Mutating a nanobody against a MaoC-like domain protein

A phenylalanine set in a strand, between a serine and an arginine, is the landmark of this site on a MaoC-like domain-containing protein from Actinomycetes. Every effect described here reflects how a computer model rates a predicted interface, so neither structures nor outcomes are measured.

Target sequence: MQVGARLPERHITAVNAEHIKQVALVLRDSNPIHFDLEAVAKAGLGDREVNQGGSTMAYVLDLLTEWAGSRAALRTVSCSFRSNVFAGDDVVVGGEVTAITEDAAGALVECTVWAKTNGRRAIQGSATVAVPRRSAG

Starting nanobody: QVQLQESGGGLVQAGGSLRLSCAASERLDDDYLLGWYRQAPGKEREFVATIYGDGNARYADSVKGRFTISRDNAKNTVYLQMNSLKPEDTAVYYCAAANGFTSGAMQYWGQGTQVTVSS

Modelled complex:
């Protein structure tokens, strides 16, 4: 692993409109842009349901957890929400290693992370992951 | 914080045209959604037109075919070309911007410019 290494990409194909509505119900999120297409149009956003920010952030957390091998390895995650994800969008989640710092227990790996859709960044962020020291090393 | 300043409003006869401009105080990257909204006396503010950084534009049904939104990212400016104006287009027109986050609400608003269409 070296600075500049890319994390394995994670792909979400065609964000599901019914899932967006179900998440709104579970969270008791009354913002109508998640389920009311007239509200989406009146807001000038388009003609499809808007994904919850928490759901889009979960795509990033899933990438990091898979890459790190466990959630326990995630030390920090910080994300900025840059643009909406809509029902039917394809989302590509990725990241890039920006720094590696030695720790007494192993290495701390810093990376940028992102979620992209339709050429726009939906999320831009950073994370720190603890990589355990290998016994042979 | 982004500041937006509209210009180009005024009085025009029905059937006429106006071009509104909106200047942003700082460069807005391609992630920003830019748009025009309007508010007539006694009515709620309503969507008129929006444009994404890739040029994808949306229009309210009441203005389709008559209004055209465009943006010049190099000049940090969004325009609204209004043709075939009708008395019902009379309103204060607001420029608006959002970094396109999932909550959907416009984050920045101009002070508004009056458009009056006489019959």
């Amino acid at each position: 692993m070296q600075v500049g290494a890319r994390l394995p990409e994670r792909h979400i194909t065609a964000v599901n409109a019914e899932h967006i509505k179900q998440v709104a119900l579970v969270l008791r999120d009354s913002n109508p842009i998640h389920f009311d297409l007239e509200a989406v149009a009146k807001a000038g956003l388009g003609d499809r349901e808007v994904n919850q920010g928490g759901s889009t952030m979960a795509y990033v957390l899933d990438l990091l957890t898979e890459w790190a091998g466990s959630r326990a390895a995630l030390r920090t995650v910080s994300c900025s929400f840059r643009s909406n994800v809509f029902a039917g969008d394809d989302v590509v989640v990725g990241g890039e290693v920006t720094a590696i710092t030695e720790d007494a227990a192993g290495a701390l790996v810093e990376c940028t992370v992102w979620a992209k859709t339709n050429g726009r960044r939906a999320i831009q962020g950073s994370a720190t992951v603890a990589v355990p020291r290998r016994s042979a090393g | 914080q982004v500041q937006l300043q509209e210009s180009g409003g005024g009085l025009v006869q029905a059937g006429g045209s106006l071009r509104l401009s909106c200047a942003a105080s700082e460069r807005l990257d391609d992630d920003y959604l830019l748009g025009w909204y309007r508010q007539a006396p006694g009515k709620e503010r309503e969507f008129v037109a929006t444009i994404y950084g890739d040029g994808n534009a949306r229009y309210a049904d009441s203005v389709k075919g008559r209004f055209t939104i465009s943006r010049d990212n190099a000049k940090n400016t969004v325009y609204l070309q209004m043709n075939s104006l009708k008395p019902e287009d009379t309103a204060v027109y607001y420029c608006a911007a959002a970094n396109g986050f999932t909550s959907g609400a416009m984050q920045y608003w101009g002070q508004g410019t009056q458009v009056t269409v006489s019959s």

Numbering runs sequentially along each chain and follows no antibody scheme. Each round mutates the parent sequence, meaning the best design so far.

Q: In the binder's CDR3, G100 grazes target R82, S83 and N84, while F101 rests on target F81. What do G100R and F101L do together?

A: Predicted affinity decreases, and the parent sequence stays. No reliable pose emerges, but an arginine near target R82 may suffer charge repulsion.

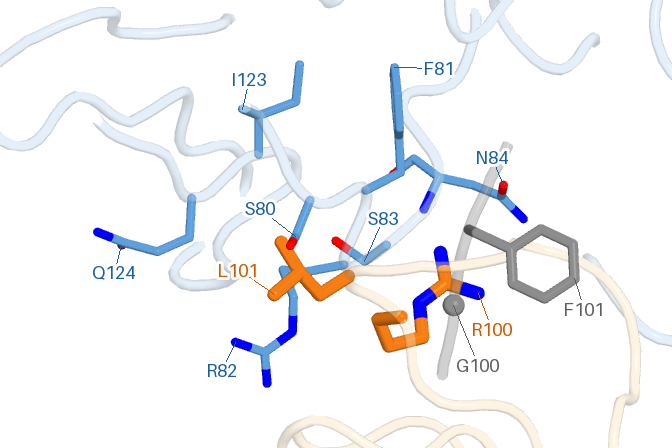
G100R and F101L overlaid on the parent pose near target F81 and R82, with old side chains gray, new ones orange and target residues blue. These views use one predicted model apiece and draw its polar contacts as dashes; only those that persist from model to model count as bonds in the text.

Q: The backbone of binder S103, also in CDR3, hydrogen-bonds to target N31. What if S103T is paired with G100Y?

A: The variant ranks lower and is dropped. Its placement is uncertain; tyrosine's rigid ring or threonine's branch may fit the loop poorly.

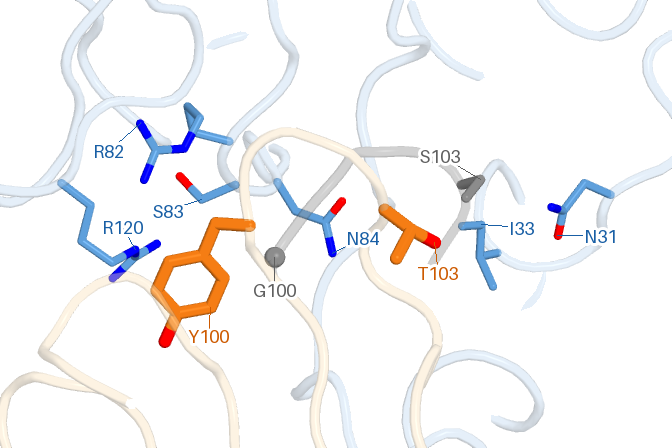
G100Y and S103T overlaid on the parent pose near target N31, R82 and N84.

Q: In CDR1, D31 forms a salt bridge with target R82, and L33 brushes target L45. How do D31E and L33Y fare?

A: Computed binding goes down, so neither is kept. The charge is conserved, which suggests a problem of size or shape, but there is no dependable structure to check.

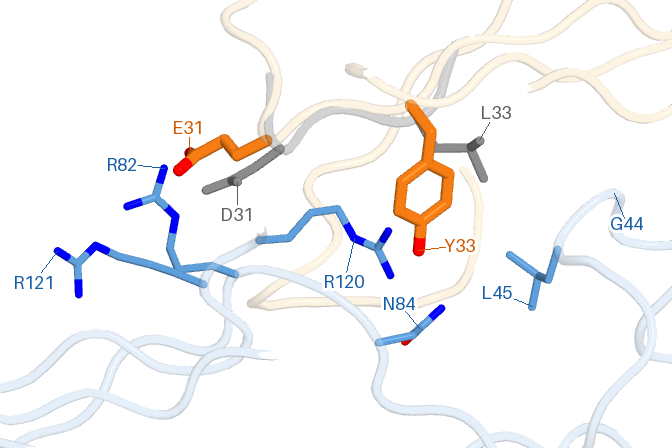
D31E and L33Y overlaid on the parent pose near target R82 and L45.

Q: N56, in CDR2, has no consistent contact with the target. Does N56F matter?

A: Predicted affinity increases greatly, and N56F enters the parent sequence. F56 lies against target R120, plausibly because an aromatic face suits arginine's flat, positive end. Binder R58 also gains contact with target L45, while binder Y52 loses its hydrogen bond to that residue's backbone.

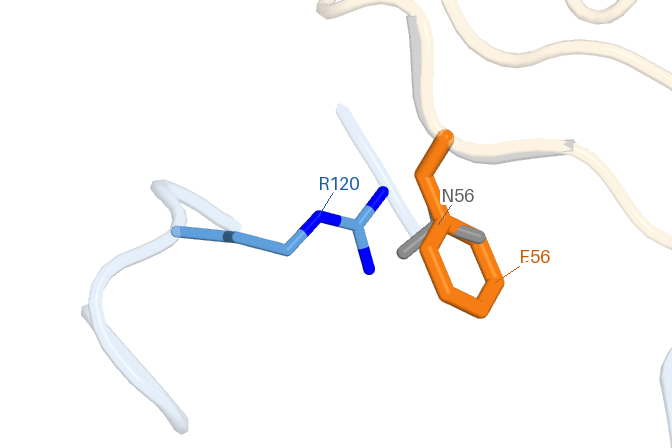
N56F beside target R120, with the old binder overlaid on the new pose.

Q: R58, in CDR2, now leans on target loop residues L45 and G46, and binder S103 still bonds to target N31. What follows from R58D with S103I?

A: This is expected to be a much weaker binder and is discarded. It cannot be placed confidently. Short, negative aspartate may forfeit arginine's packing, though isoleucine could also be responsible.

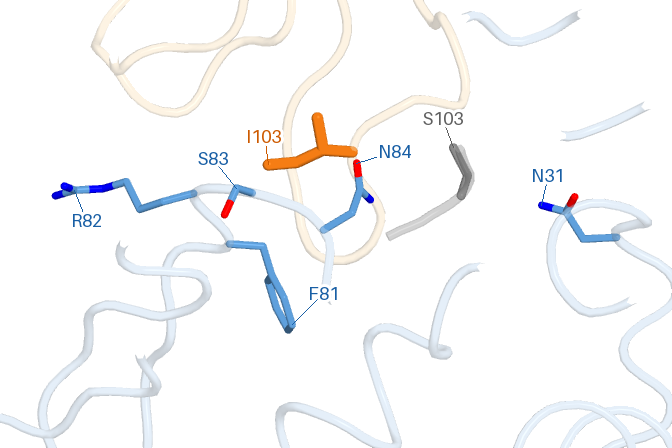
S103I overlaid on the parent pose near target N31, F81 and N84.

Q: Binder D31 now hydrogen-bonds to target S80, while Y52 in CDR2 touches target S83 and bonds to target N84. What about D31P with Y52N?

A: The predicted effect is strongly negative, and both are dropped. No clear pose results. Proline may distort CDR1, and asparagine may lack tyrosine's reach.

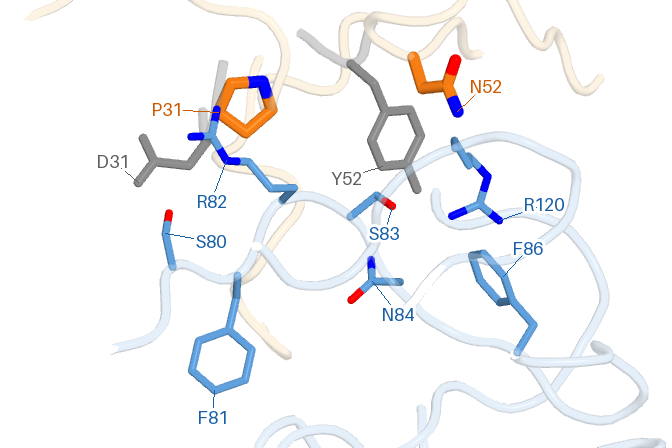
Y52N and D31P near target S80, S83 and N84.

Q: T50, in CDR2, sits against target G44 and hydrogen-bonds to its backbone, next to where binder R58 meets target L45 and G46. How do T50V and R58M compare?

A: They rank far lower and are not retained. Without a settled pose, the inference is that similar shape is insufficient: valine lacks the hydroxyl, and methionine the charge.

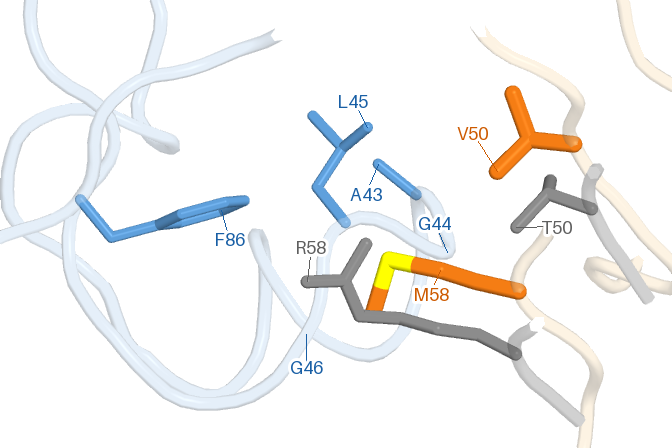
R58M and T50V near target G44, L45 and G46.

Q: What does Y52R alone do, replacing the ring that meets target S83 and N84?

A: Computed binding goes down sharply, so tyrosine stays. The geometry is unresolved, but losing the ring and adding positive charge near target R82 and R120 could both hurt.

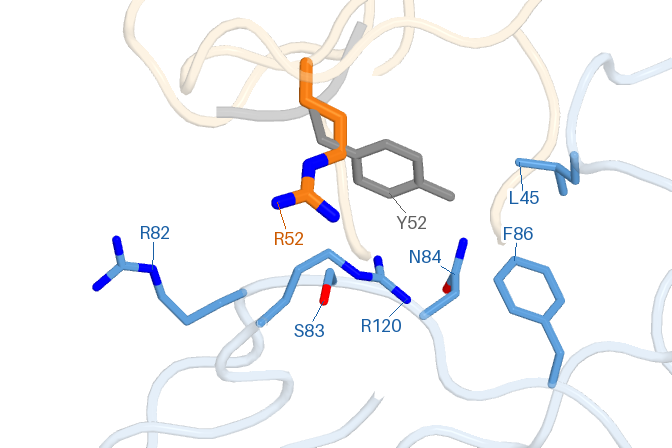
Y52R near target R82, S83, N84 and R120.

Q: D54, in CDR2, makes a salt bridge with target R120. What is the effect of D54W?

A: Predicted affinity decreases steeply, and aspartate remains. No trustworthy pose is found. Tryptophan cannot supply the charge pairing, and its bulk may crowd the site.

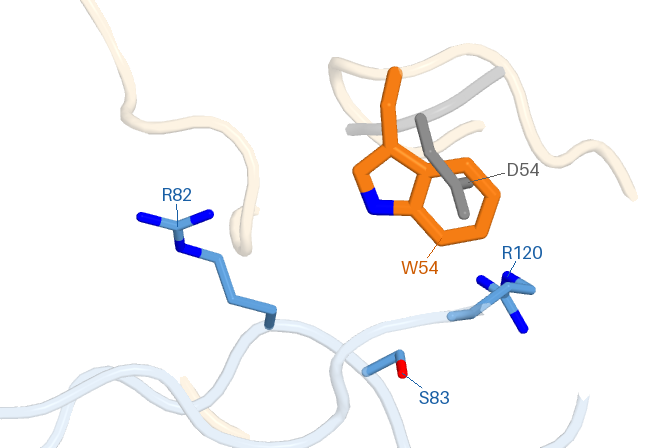
D54W overlaid on the parent pose near target R120.

Q: Binder F56 covers target R120, and the backbone of binder S103 bonds to target N31. What happens with F56G and S103F?

A: The pair ranks much lower and is set aside, with no firm placement. Removing the ring at 56 probably undoes its benefit; the part played by S103F cannot be separated.

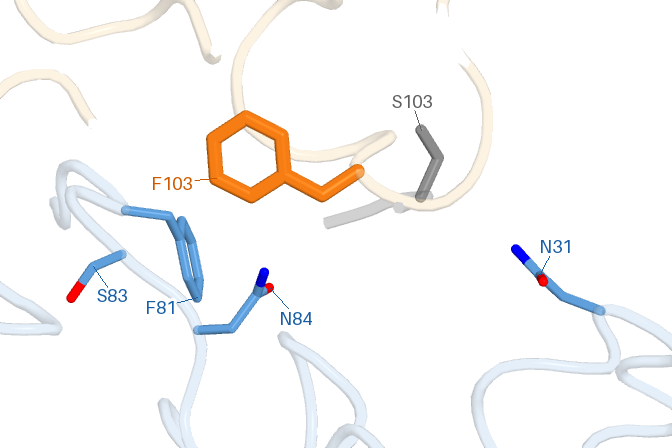
S103F near target N31, F81 and N84.

Q: Binder F101 lies along target F81, R82 and S83, its backbone bonded to target N84. Binder S103 keeps its link to target N31. What do F101S and S103Q bring?

A: Computed binding goes up greatly, and both join the parent sequence. S101 only skims target F81, while Q103 contacts target G53 and hydrogen-bonds to target N84 through both backbone and side chain. The small serine may let glutamine settle in, though neither mutation is tested alone.

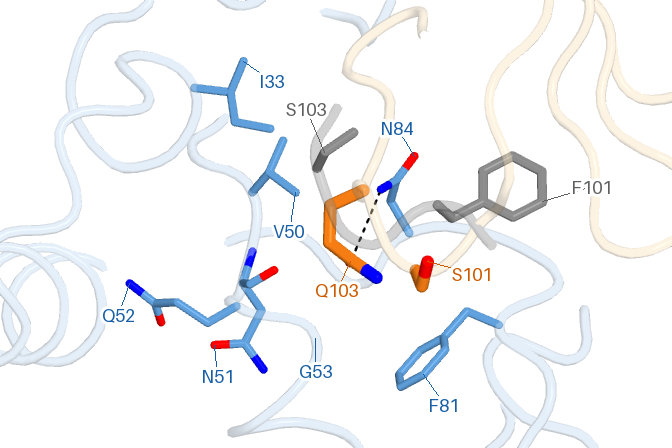
S103Q and F101S near target G53, F81 and N84.

Q: D30, in CDR1, touches target R82, and binder R58 spans target L45, G46 and F86. How does D30H with R58F turn out?

A: A far weaker binder is expected, so the parent sequence stands. H30 finds no stable partner, and F58 keeps target L45 and G46 but misses F86. Binder Y52 regains its bond to target L45, but binder D54 loses its salt bridge and Q103 part of its hold, suggesting a shifted interface.

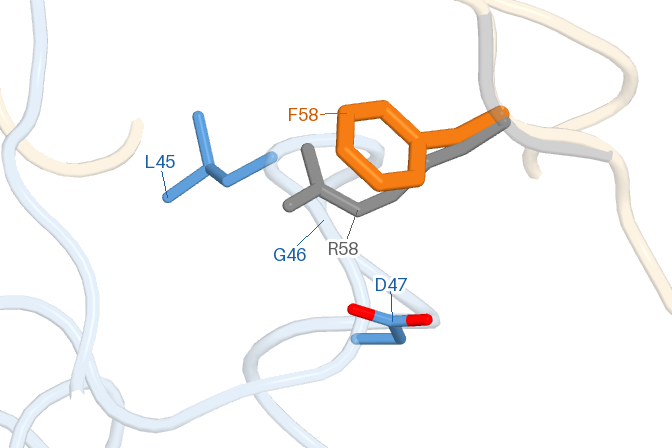
R58F near target L45 and G46, with the old binder overlaid on the new pose.

Q: Binder D30 and D54 meet target R82 and R120, respectively. What comes of D30G with D54G?

A: The design ranks far lower and is abandoned. Its pose is uncertain, but removing two negative charges facing arginines probably costs attraction, and glycines may loosen the loops.

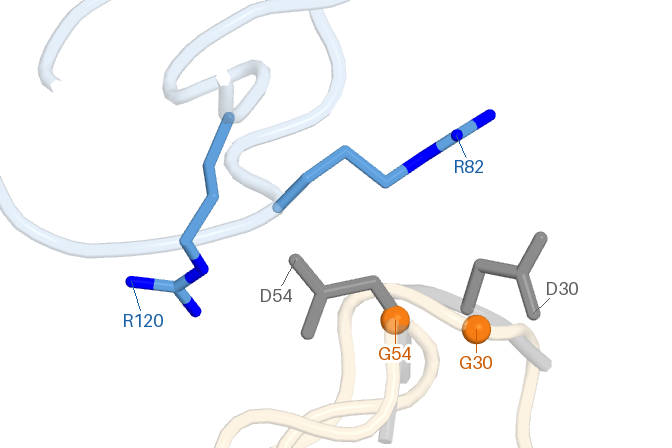
D30G and D54G overlaid on the parent pose near target R82 and R120.

Q: Binder R58 lies across target L45, G46 and F86, while binder S101 hardly reaches target F81. Where do R58Q and S101L lead?

A: Predicted affinity decreases greatly, and neither carries forward. L101 contacts target G53 and F81 and bonds backbone to backbone with G53; binder D31 and Q103 add contacts too. However, Q58 scarcely meets the target loop, and Q103 loses its side-chain bond to target N84. These losses seem to outweigh the gains.

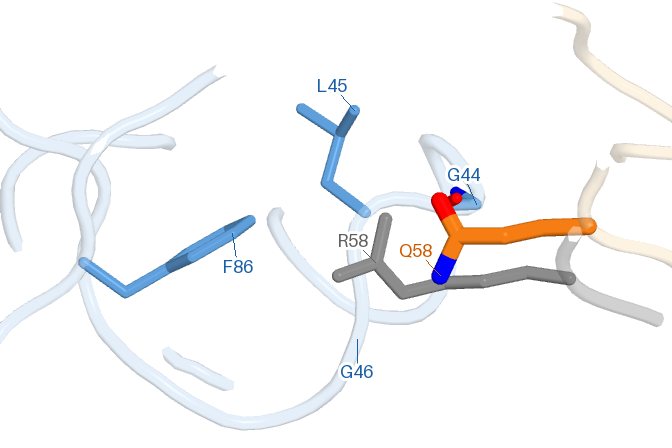
R58Q near target L45, G46 and F86.

Q: Binder D31 hydrogen-bonds to target S80, and binder G100 just brushes target F81. What do D31M and G100L change?

A: The predicted effect is positive, and both enter the parent sequence. M31 rests on target S80, and L100 covers target F81, R82 and S83. Binder Y37 gains packing against target A43. Binder Q103 trades its backbone bond to target N84 for contact with target F81 and a bond to the backbone of target S83. Added nonpolar packing is the likely benefit, though each mutation's share is unknown.

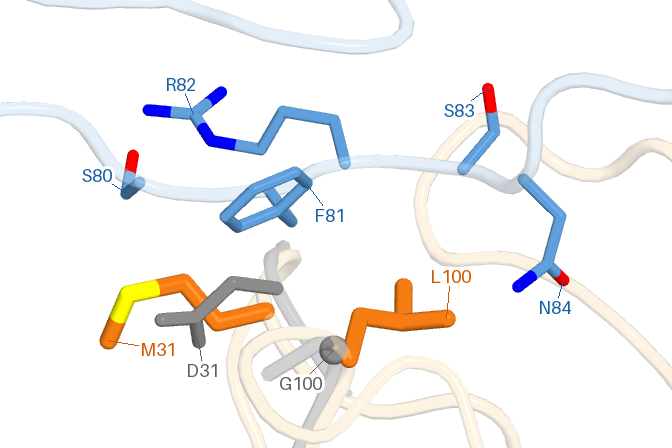
D31M and G100L along target S80 to N84.

Q: Binder Y52 contacts target S83 and N84, hydrogen-bonding to the latter, and binder R58 still spans target L45, G46 and F86. What results from Y52F with R58Y?

A: Computed binding goes down a long way, and both are rejected. F52 retains only target S83, while Y58 keeps arginine's partners and adds target G44. Binder D30 and Q103 gain polar contacts, but Y37, L100 and Q103 lose some packing. The missing hydroxyl at 52 or charge at 58 may be the cause.

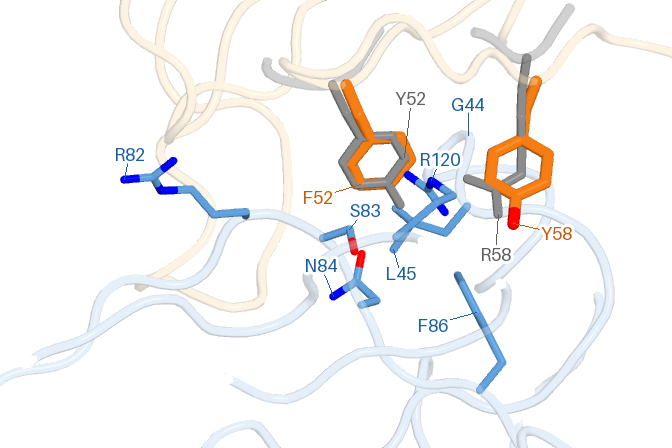
Y52F and R58Y near target L45, S83, N84 and F86.

The best design carries D31M, N56F, G100L, F101S and S103Q, and is expected to be a much stronger binder than the start, with a confidently predicted interface.

Final sequence: QVQLQESGGGLVQAGGSLRLSCAASERLDDMYLLGWYRQAPGKEREFVATIYGDGFARYADSVKGRFTISRDNAKNTVYLQMNSLKPEDTAVYYCAAANLSTQGAMQYWGQGTQVTVSS

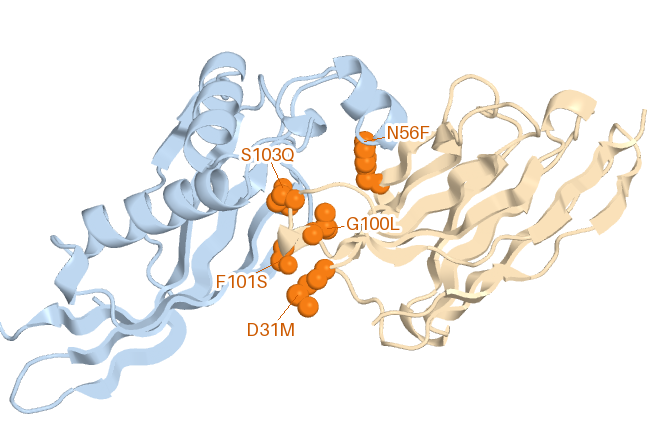
The final complex, with the target pale blue, the binder pale orange and side chains that differ from the start as orange spheres.

The predictions favor a binder that meets target R120 with an aromatic ring at 56 and a negative charge at 54, and that keeps tyrosine at 52 against target S83 and N84. Single mutations support each of these choices. Paired mutations favor flexible nonpolar chains at 31 and 100 along target S80 to S83, and a small serine at 101 with glutamine at 103 bonding to target N84.

Across target K42 to G46, the favored design keeps binder E44 for a salt bridge, Y37 and T50 for hydrogen bonds to the backbone, and F47 and R58 for packing, although framework positions 37, 44 and 47 are untested. Every replacement of binder R58, or of D30 beside target R82, ranks far lower, always alongside another mutation. The predictions argue against adding positive charge near the target's arginines, removing the aspartates at 30 and 54, or giving up the hydroxyls at 50 and 52 for similar shapes.